The target is a bacterial protein containing a flavin reductase-like domain. Its site combines loops near both ends of the chain with neighbouring strands, helices and loops, and presents a mix of charged and hydrophobic side chains. All structures and effects on binding described here are computed, not measured.

Target sequence: MAEEQVIRSRRIEIDPIAETLEMFTYGLYIIGSRGSDNVNGMMADWVMQVSFQPRLVACSLEKNSTTLRNLRETGVFTVNLLAAEDRELARKFAQPRDASKIQGRSETGSALIYDKMRGIPYWDGEHTACPILQAGLAYVECEVHELIDLGDHVLAVGRVLTCAVLRESTELLTNRILGWSYAG

Starting minibinder, 94 residues: SGEPVFIYTSPLSGKEYQIYNEEDLKALKKGLEEELEFRQNSEEKDSPNGKRKISLLKEAIELVEQLIEFGLDPENQKFIIRMLMKVSRNLLKP

The two are predicted to dock like this:
């Protein structure tokens, strides 16, 4: 009597490390950056304060990102904080459906990149020239203190230059509210 | 020369898809659609586990469609790729 049900490989294993790491909760932020030929915004969740004196914040950036290349060129960035109600604004930076491509730089040289700031109101930061989202909750302007190679990511440690709160909210945007995961 | 953007291994067949470009994404999508059709025609399709796996395969197909639409730029796709890997791990669960 033959079993006609699905035959499964017993060598395929559950990944308990990935499942455990996926349990972390993160805020969701927009990292603003400016390179020689572009302005950019990127959704990031691996962001935290890492020092009181000096005031340092850190964000972990993929090595293949436009944001990392911009940070290497200009040594500055912004962190834009979002409220839970700003989830649709945040989605535009991860799903650039309405963005067009512009001439910019990639890891392999000049290339067409998405213009993620198109149609999104922002100010240039006074100290960084990096985008500050007009509709955001708050922002921090940073200069790069250190870039630390971790493997597939680089940890950008920024010294806080200035900040402001733009509006009040009691609920910050998190990966749990958005229902997205960048872990494992 | 170079590394693939990601590698997807089918939980059902064990087939490995190395993704470098849009054509590879389309091949992955086709493979997922074939797996979905198989499960939609199985005796288990209406069981709780069968419904769960059908739902996960539909989610995986939607994520691959987004990768095709937005391209393989890591900055634009990092969340989508990781969500696809999570769906794949969930498909492995009994």
């Amino acid at each position: 009597m033959a079993e006609e049900q699905v035959i499964r490989s017993r060598r395929i294993e559950i990944d308990p490390i990935a499942e455990t790491l996926e349990m972390f909760t993160y805020g969701l932020y927009i990292i603003g950056s400016r390179g020689s030929d572009n302005v950019n915004g990127m959704m990031a969740d691996w962001v935290m304060q890492v020092s009181f004196q000096p005031r340092l914040v850190a964000c972990s950036l993929e090595k293949n990102s436009t944001t990392l290349r911009n940070l290497r060129e200009t040594g500055v960035f912004t962190v834009n904080l979002l409220a839970a109600e700003d989830r649709e604004l945040a989605r535009k930076f991860a799903q650039p459906r309405d963005a067009s491509k512009i001439q910019g730089r990639s890891e392999t040289g000049s290339a067409l990149i998405y213009d993620k700031m198109r149609g999104i109101p922002y100010w240039d930061g006074e100290h960084t020239a990096c985008p500050i989202l007009q509709a955001g909750l708050a922002y921090v302007e940073c200069e790069v203190h250190e870039l630390i190679d971790l493997g597939d990511h680089v940890l950008a440690v920024g010294r806080v230059l200035t900040c402001a709160v733009l509006r009040e909210s009691t609920e910050l945007l998190t990966n749990r509210i958005l229902g997205w995961s960048y872990a494992g | 020369s170079g590394e693939p953007v990601f590698i997807y291994t089918s939980p059902l067949s064990g087939k490995e898809y190395q993704i470098y470009n849009e054509e590879d994404l389309k091949a992955l999508k086709k493979g997922l659609e074939e797996e979905l059709e198989f499960r939609q025609n199985s005796e288990e399709k209406d069981s709780p586990n069968g419904k769960r796996k059908i739902s996960l395969l539909k989610e995986a197909i939607e994520l691959v469609e987004q990768l095709i639409e937005f391209g393989l730029d890591p900055e634009n796709q990092k969340f989508i790729i990781r969500m696809l890997m999570k769906v794949s791990r969930n498909l492995l669960k009994p």

The binder meets the site through the end of helix 2, the following loop and helix 3. Each trial modifies the incumbent, the best design so far, and is compared with it.

Trial 1 makes N76D and R82N. The binder's loop residue N76 hydrogen-bonds to target K116 and lies against P96 and Y114, while R82 in helix 3 rests on target Y182. The pair comes out ahead in the prediction and is carried forward. In a shifted pose, D76 forms a salt bridge with K116, and N82 keeps the Y182 contact while hydrogen-bonding to the backbone of target S181 and A183. Charge pairing, backbone recognition by a short amide, or both could explain the gain.

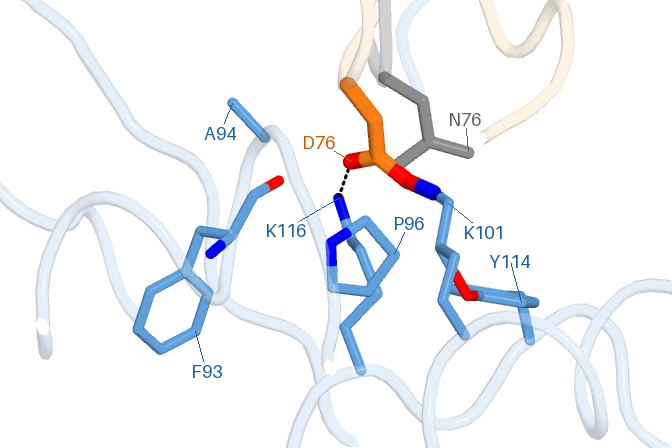
N76D near target P96, Y114 and K116, with the old side chain gray, the new one orange and target residues blue. The close-ups each come from a single predicted structure, whose polar contacts are dashed; the description keeps to bonds found in a majority of the models.

Trial 2 combines E44P, at a loop position with no stable target contact, and D76N, which reverts the aspartate paired with target K116. Predicted affinity falls, and the incumbent stays. N76 again touches Y114 and offers K116 a hydrogen bond in place of the salt bridge. This suggests that the negative charge is useful, although the proline may carry its own cost.

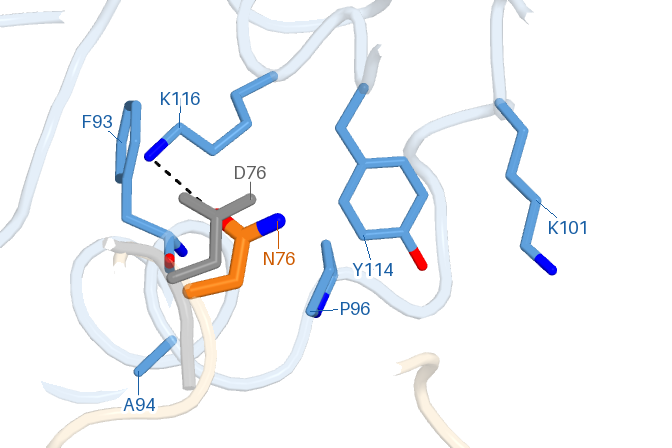
D76N with target P96, Y114 and K116.

Trial 3 tests K53R and K93E. Binder K53, in helix 2, has no persistent target partner, whereas K93 in the tail forms a salt bridge with target E19. The variant comes out far behind in the prediction, and it cannot be placed reliably on the target. Repulsion between E93 and E19 is a plausible cause, though it is not tested alone.

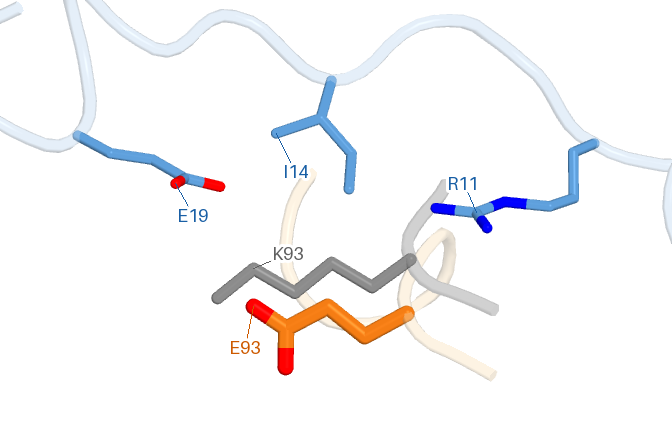
K93E with target R11, I14 and E19.

Trial 4 introduces G71R and D73M in the binder loop after helix 2, where neither original residue steadily touches the target. Together they are predicted to diminish binding greatly. No dependable bound arrangement emerges, and direct contacts do not explain the loss. The glycine or aspartate may help shape the turn that presents the nearby interface residues.

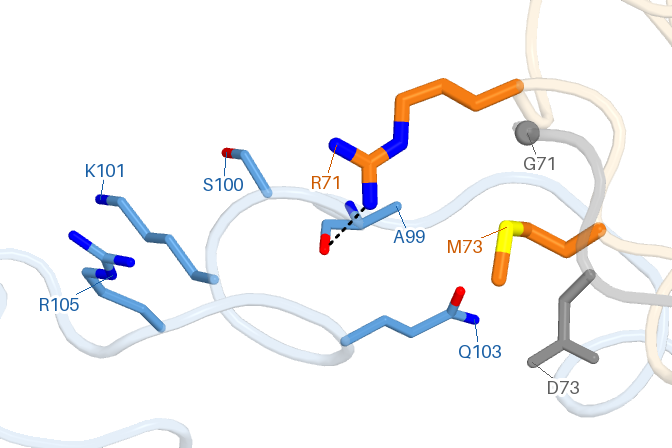
G71R and D73M near target S100, K101 and R105.

Trial 5 pairs E69K with F79N. In the incumbent, E69 of helix 2 holds no lasting contact, while F79 of helix 3 nestles among target L28, M43, D45, W180 and Y182. Predicted affinity falls sharply, leaving the binder's position uncertain. A small polar amide probably cannot fill this largely hydrophobic pocket, though the charge reversal may also contribute.

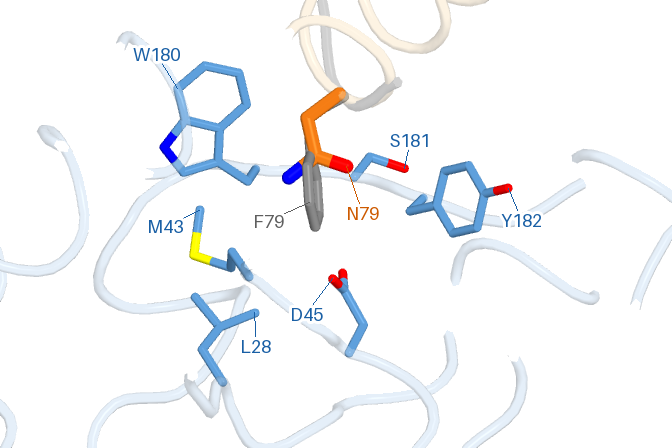
F79N among target L28, M43, W180 and Y182.

Trial 6 replaces two binder loop prolines through P11A and P94R. P11 has no regular target partner, and the terminal P94 only grazes target I14. Predicted binding is essentially unchanged, so neither substitution is kept. Neither new side chain settles against the target, consistent with both positions being peripheral.

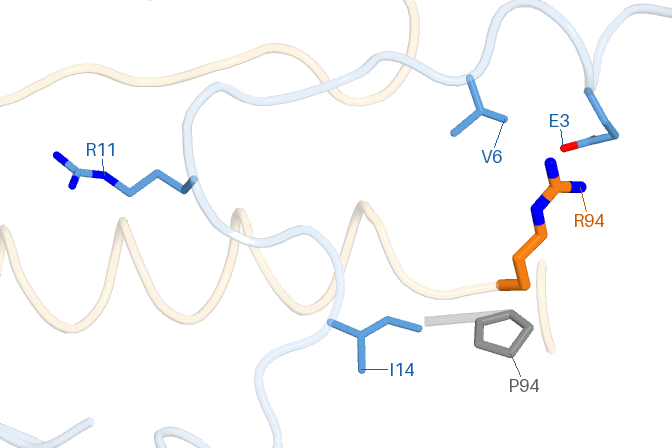
P94R near target R11 and I14.

Trial 7 makes F70W and P94W. F70, at the end of binder helix 2, lies against target Q95 and P96, and P94 brushes I14. The prediction puts the variant about level with the incumbent, which stays. The pose shifts, W70 additionally reaches target A94 and W180, and W94 finds no stable partner. The added contacts bring no evident benefit, so phenylalanine may already be large enough.

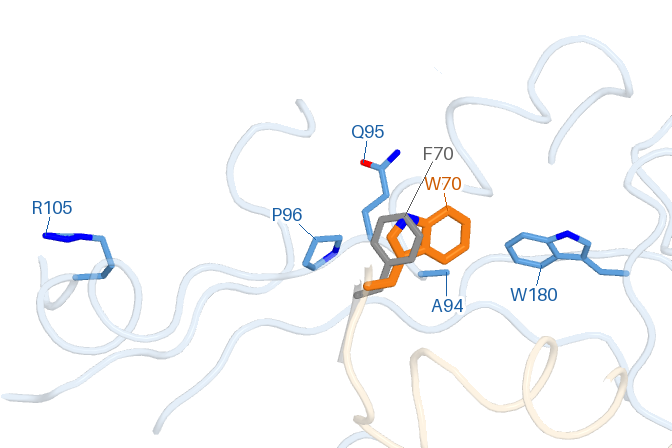
F70W with target A94, Q95, P96 and W180.

Trial 8 combines N49R in helix 2 with G71S in the following loop. Neither original residue engages the target consistently. The pair is predicted to diminish binding severely, and no reliable complex results. Both variants that replace G71 fare badly, hinting that the turn needs glycine's backbone freedom, but each carries a second substitution.

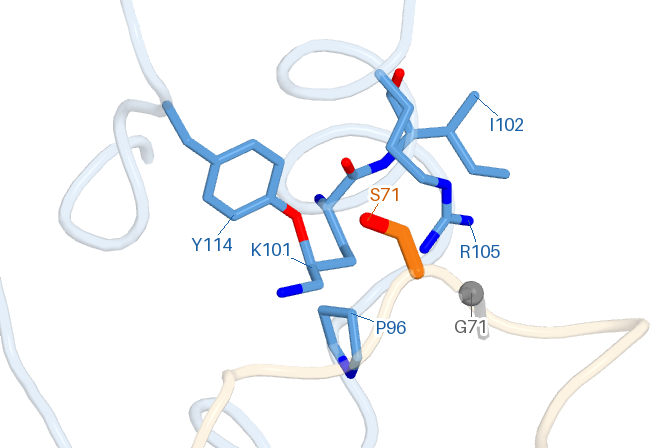
G71S, overlaid on the earlier design's pose, near target P96, K101 and R105.

Trial 9 tests P11K and L92V. Binder P11 lacks a steady contact, and L92 in helix 3 leans on target I12. Predicted affinity holds about constant, and the incumbent remains. With the pose shifted, both K11 and V92 touch I12. A smaller hydrophobic residue seems tolerable at 92, unless the lysine is offsetting a loss.

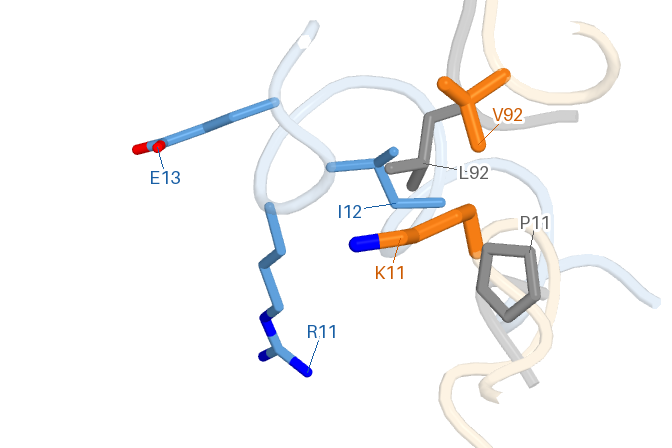
L92V and P11K beside target R11, I12 and E13.

Trial 10 introduces F38Y and Q66Y. F38 in binder helix 1 makes no sustained target contact, while Q66 in helix 2 hydrogen-bonds to target Q95. Predicted affinity rises, and both substitutions enter the incumbent. Y66 hydrogen-bonds to the backbone of target A94 and rests against A94 and W180. As the pose adjusts, binder F79 gains contact with target A44 and S181, and binder I80 with W180. Y38 still has no partner, so the ring and hydroxyl of Y66 are the likelier explanation, though their effect is not isolated.

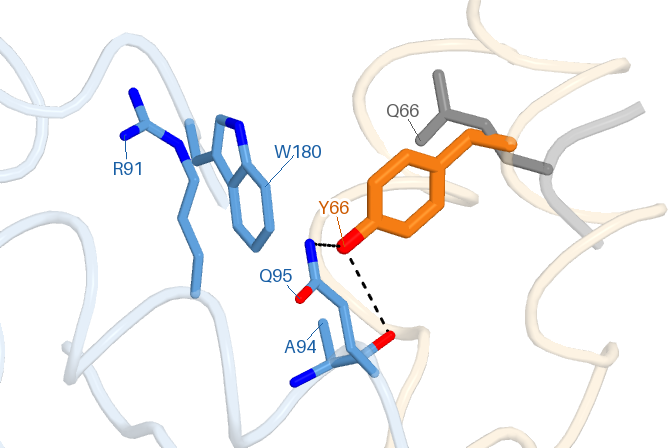
Q66Y with target A94, Q95 and W180.

Trial 11 makes Q77V and F79Y. The binder's loop residue Q77 hydrogen-bonds to the backbone of target A94, and F79 occupies the pocket lined by L28, M43, W180 and Y182. This design comes out far behind in the prediction, with no trustworthy placement. Valine cannot make a side-chain hydrogen bond, and the pocket may not accommodate an added hydroxyl. Either could account for the loss.

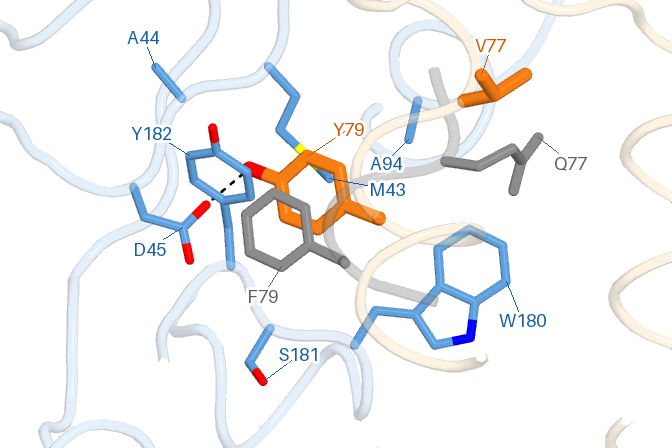
F79Y and Q77V with target M43, A94, W180 and Y182.

Trial 12 pairs P4N with F70A. Binder P4, in a loop, skims target R10, and F70 now rests on target Q95. Predicted affinity falls steeply. In the shifted pose, N4 has no stable contact, A70 scarcely reaches A94, Q95 and P96, and binder Y66 loses its A94 hydrogen bond and W180 contact. Given that tryptophan is tolerated at 70, bulk there may brace this part of the interface.

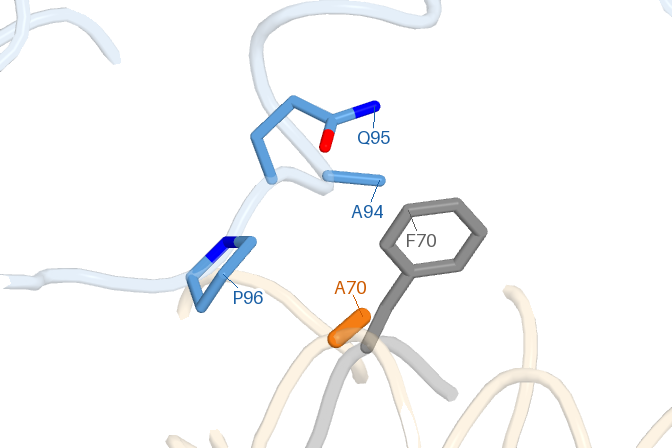
F70A with target A94, Q95 and P96.

Trial 13 changes helix 3 through N82I and K86N. N82 hydrogen-bonds to the backbone of target S181 and A183, and K86 lies against target E22. The prediction places the pair far behind, without a credible bound structure. Isoleucine cannot reproduce those hydrogen bonds, and asparagine lacks lysine's reach and charge, so both may hurt.

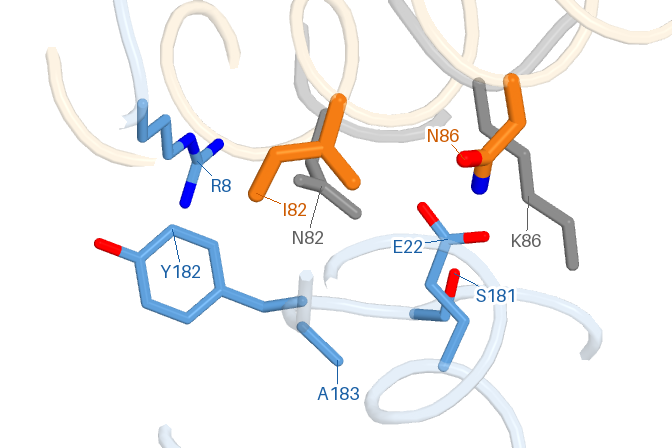
N82I and K86N, overlaid on the earlier design's pose, with target E22, S181, Y182 and A183.

Trial 14 makes K86L alone, replacing the lysine beside target E22. This single substitution is predicted to diminish binding greatly, and the binder's placement becomes unreliable. A long, positive side chain probably suits the acidic neighbour, even though no salt bridge is modelled there. Losing it could also explain the previous trial.

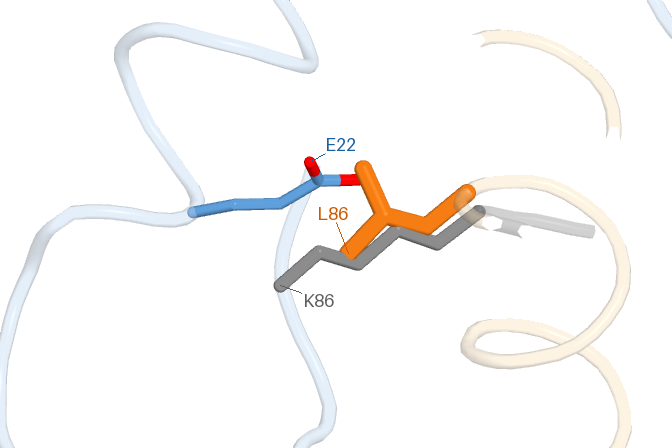
K86L, overlaid on the earlier design's pose, beside target E22.

Trial 15 tests S88L, at a helix 3 serine that touches target I12. It is predicted to boost binding and joins the incumbent. L88 contacts the same isoleucine, presumably giving it a better hydrophobic partner, and leucine also favors helices. The gain comes despite binder R89 approaching the like-charged target R8 and binder Y66 losing contact with W180.

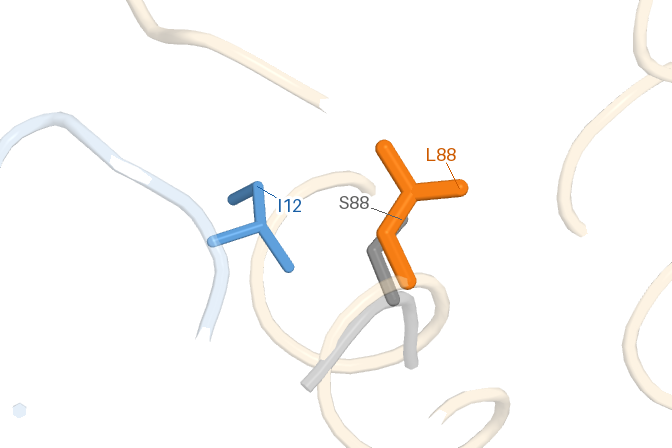
S88L beside target I12.

Trial 16 makes E75R and D76E in the loop before helix 3. E75 lies against target M42, S65 and T66 and hydrogen-bonds to T67 and the backbone of T66 and T67, while D76 pairs with target K116. Predicted affinity falls, so the incumbent stands. E76 preserves the salt bridge and touches target P96, but R75 merely grazes target E62. Losing the hydrogen bonds of the E75 carboxylate is the more likely cause.

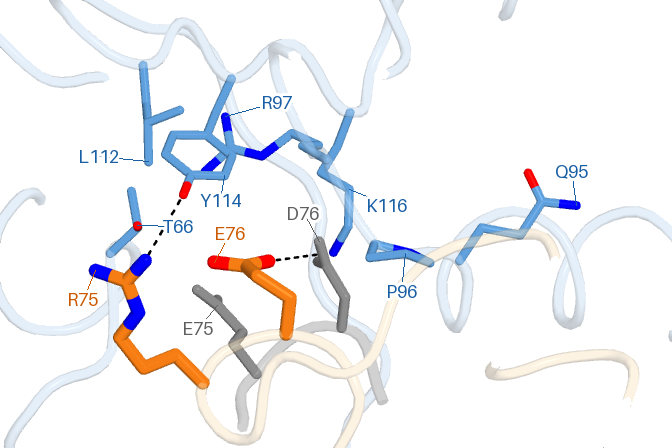
D76E and E75R with target T66, P96 and K116.

The best design overall is that of trial 15, carrying F38Y, Q66Y, N76D, R82N and S88L. It comes out far ahead of the start in the prediction, with a confidently modelled interface.

Final sequence: SGEPVFIYTSPLSGKEYQIYNEEDLKALKKGLEEELEYRQNSEEKDSPNGKRKISLLKEAIELVEYLIEFGLDPEDQKFIINMLMKVLRNLLKP

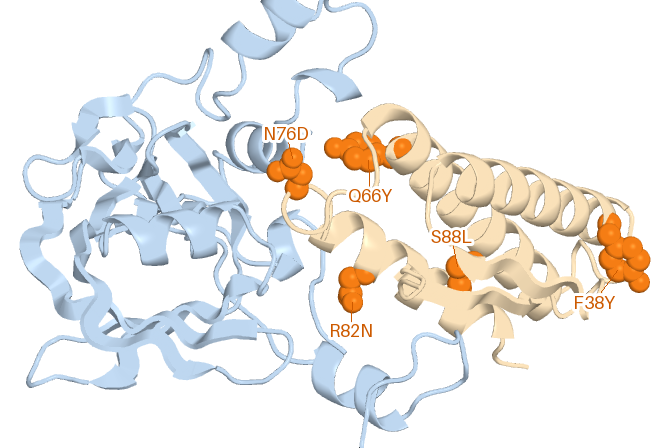
The final complex, with the target pale blue, the binder pale orange and side chains that differ from the start as orange spheres.

The predictions favor a binder with phenylalanine at 79, in the pocket formed by target L28, M43, W180 and Y182, and with tyrosine at 66 and a large aromatic at 70 along target A94 to P96. Around these, they favor specific polar partners: E75 for target T66 and T67, an acid at 76 for K116, Q77 for the A94 backbone, and N82 for the backbone of S181 and A183. Further along, lysines at 86 and 93 suit target E22 and E19, and hydrophobic residues at 88 and 92 suit target I12. Only positions 86 and 88 are tested alone, so the other preferences are less certain. The predictions argue against adding polarity at 79, shrinking 70, removing or reversing the complementary charges, and replacing G71, which may matter without steadily touching the target.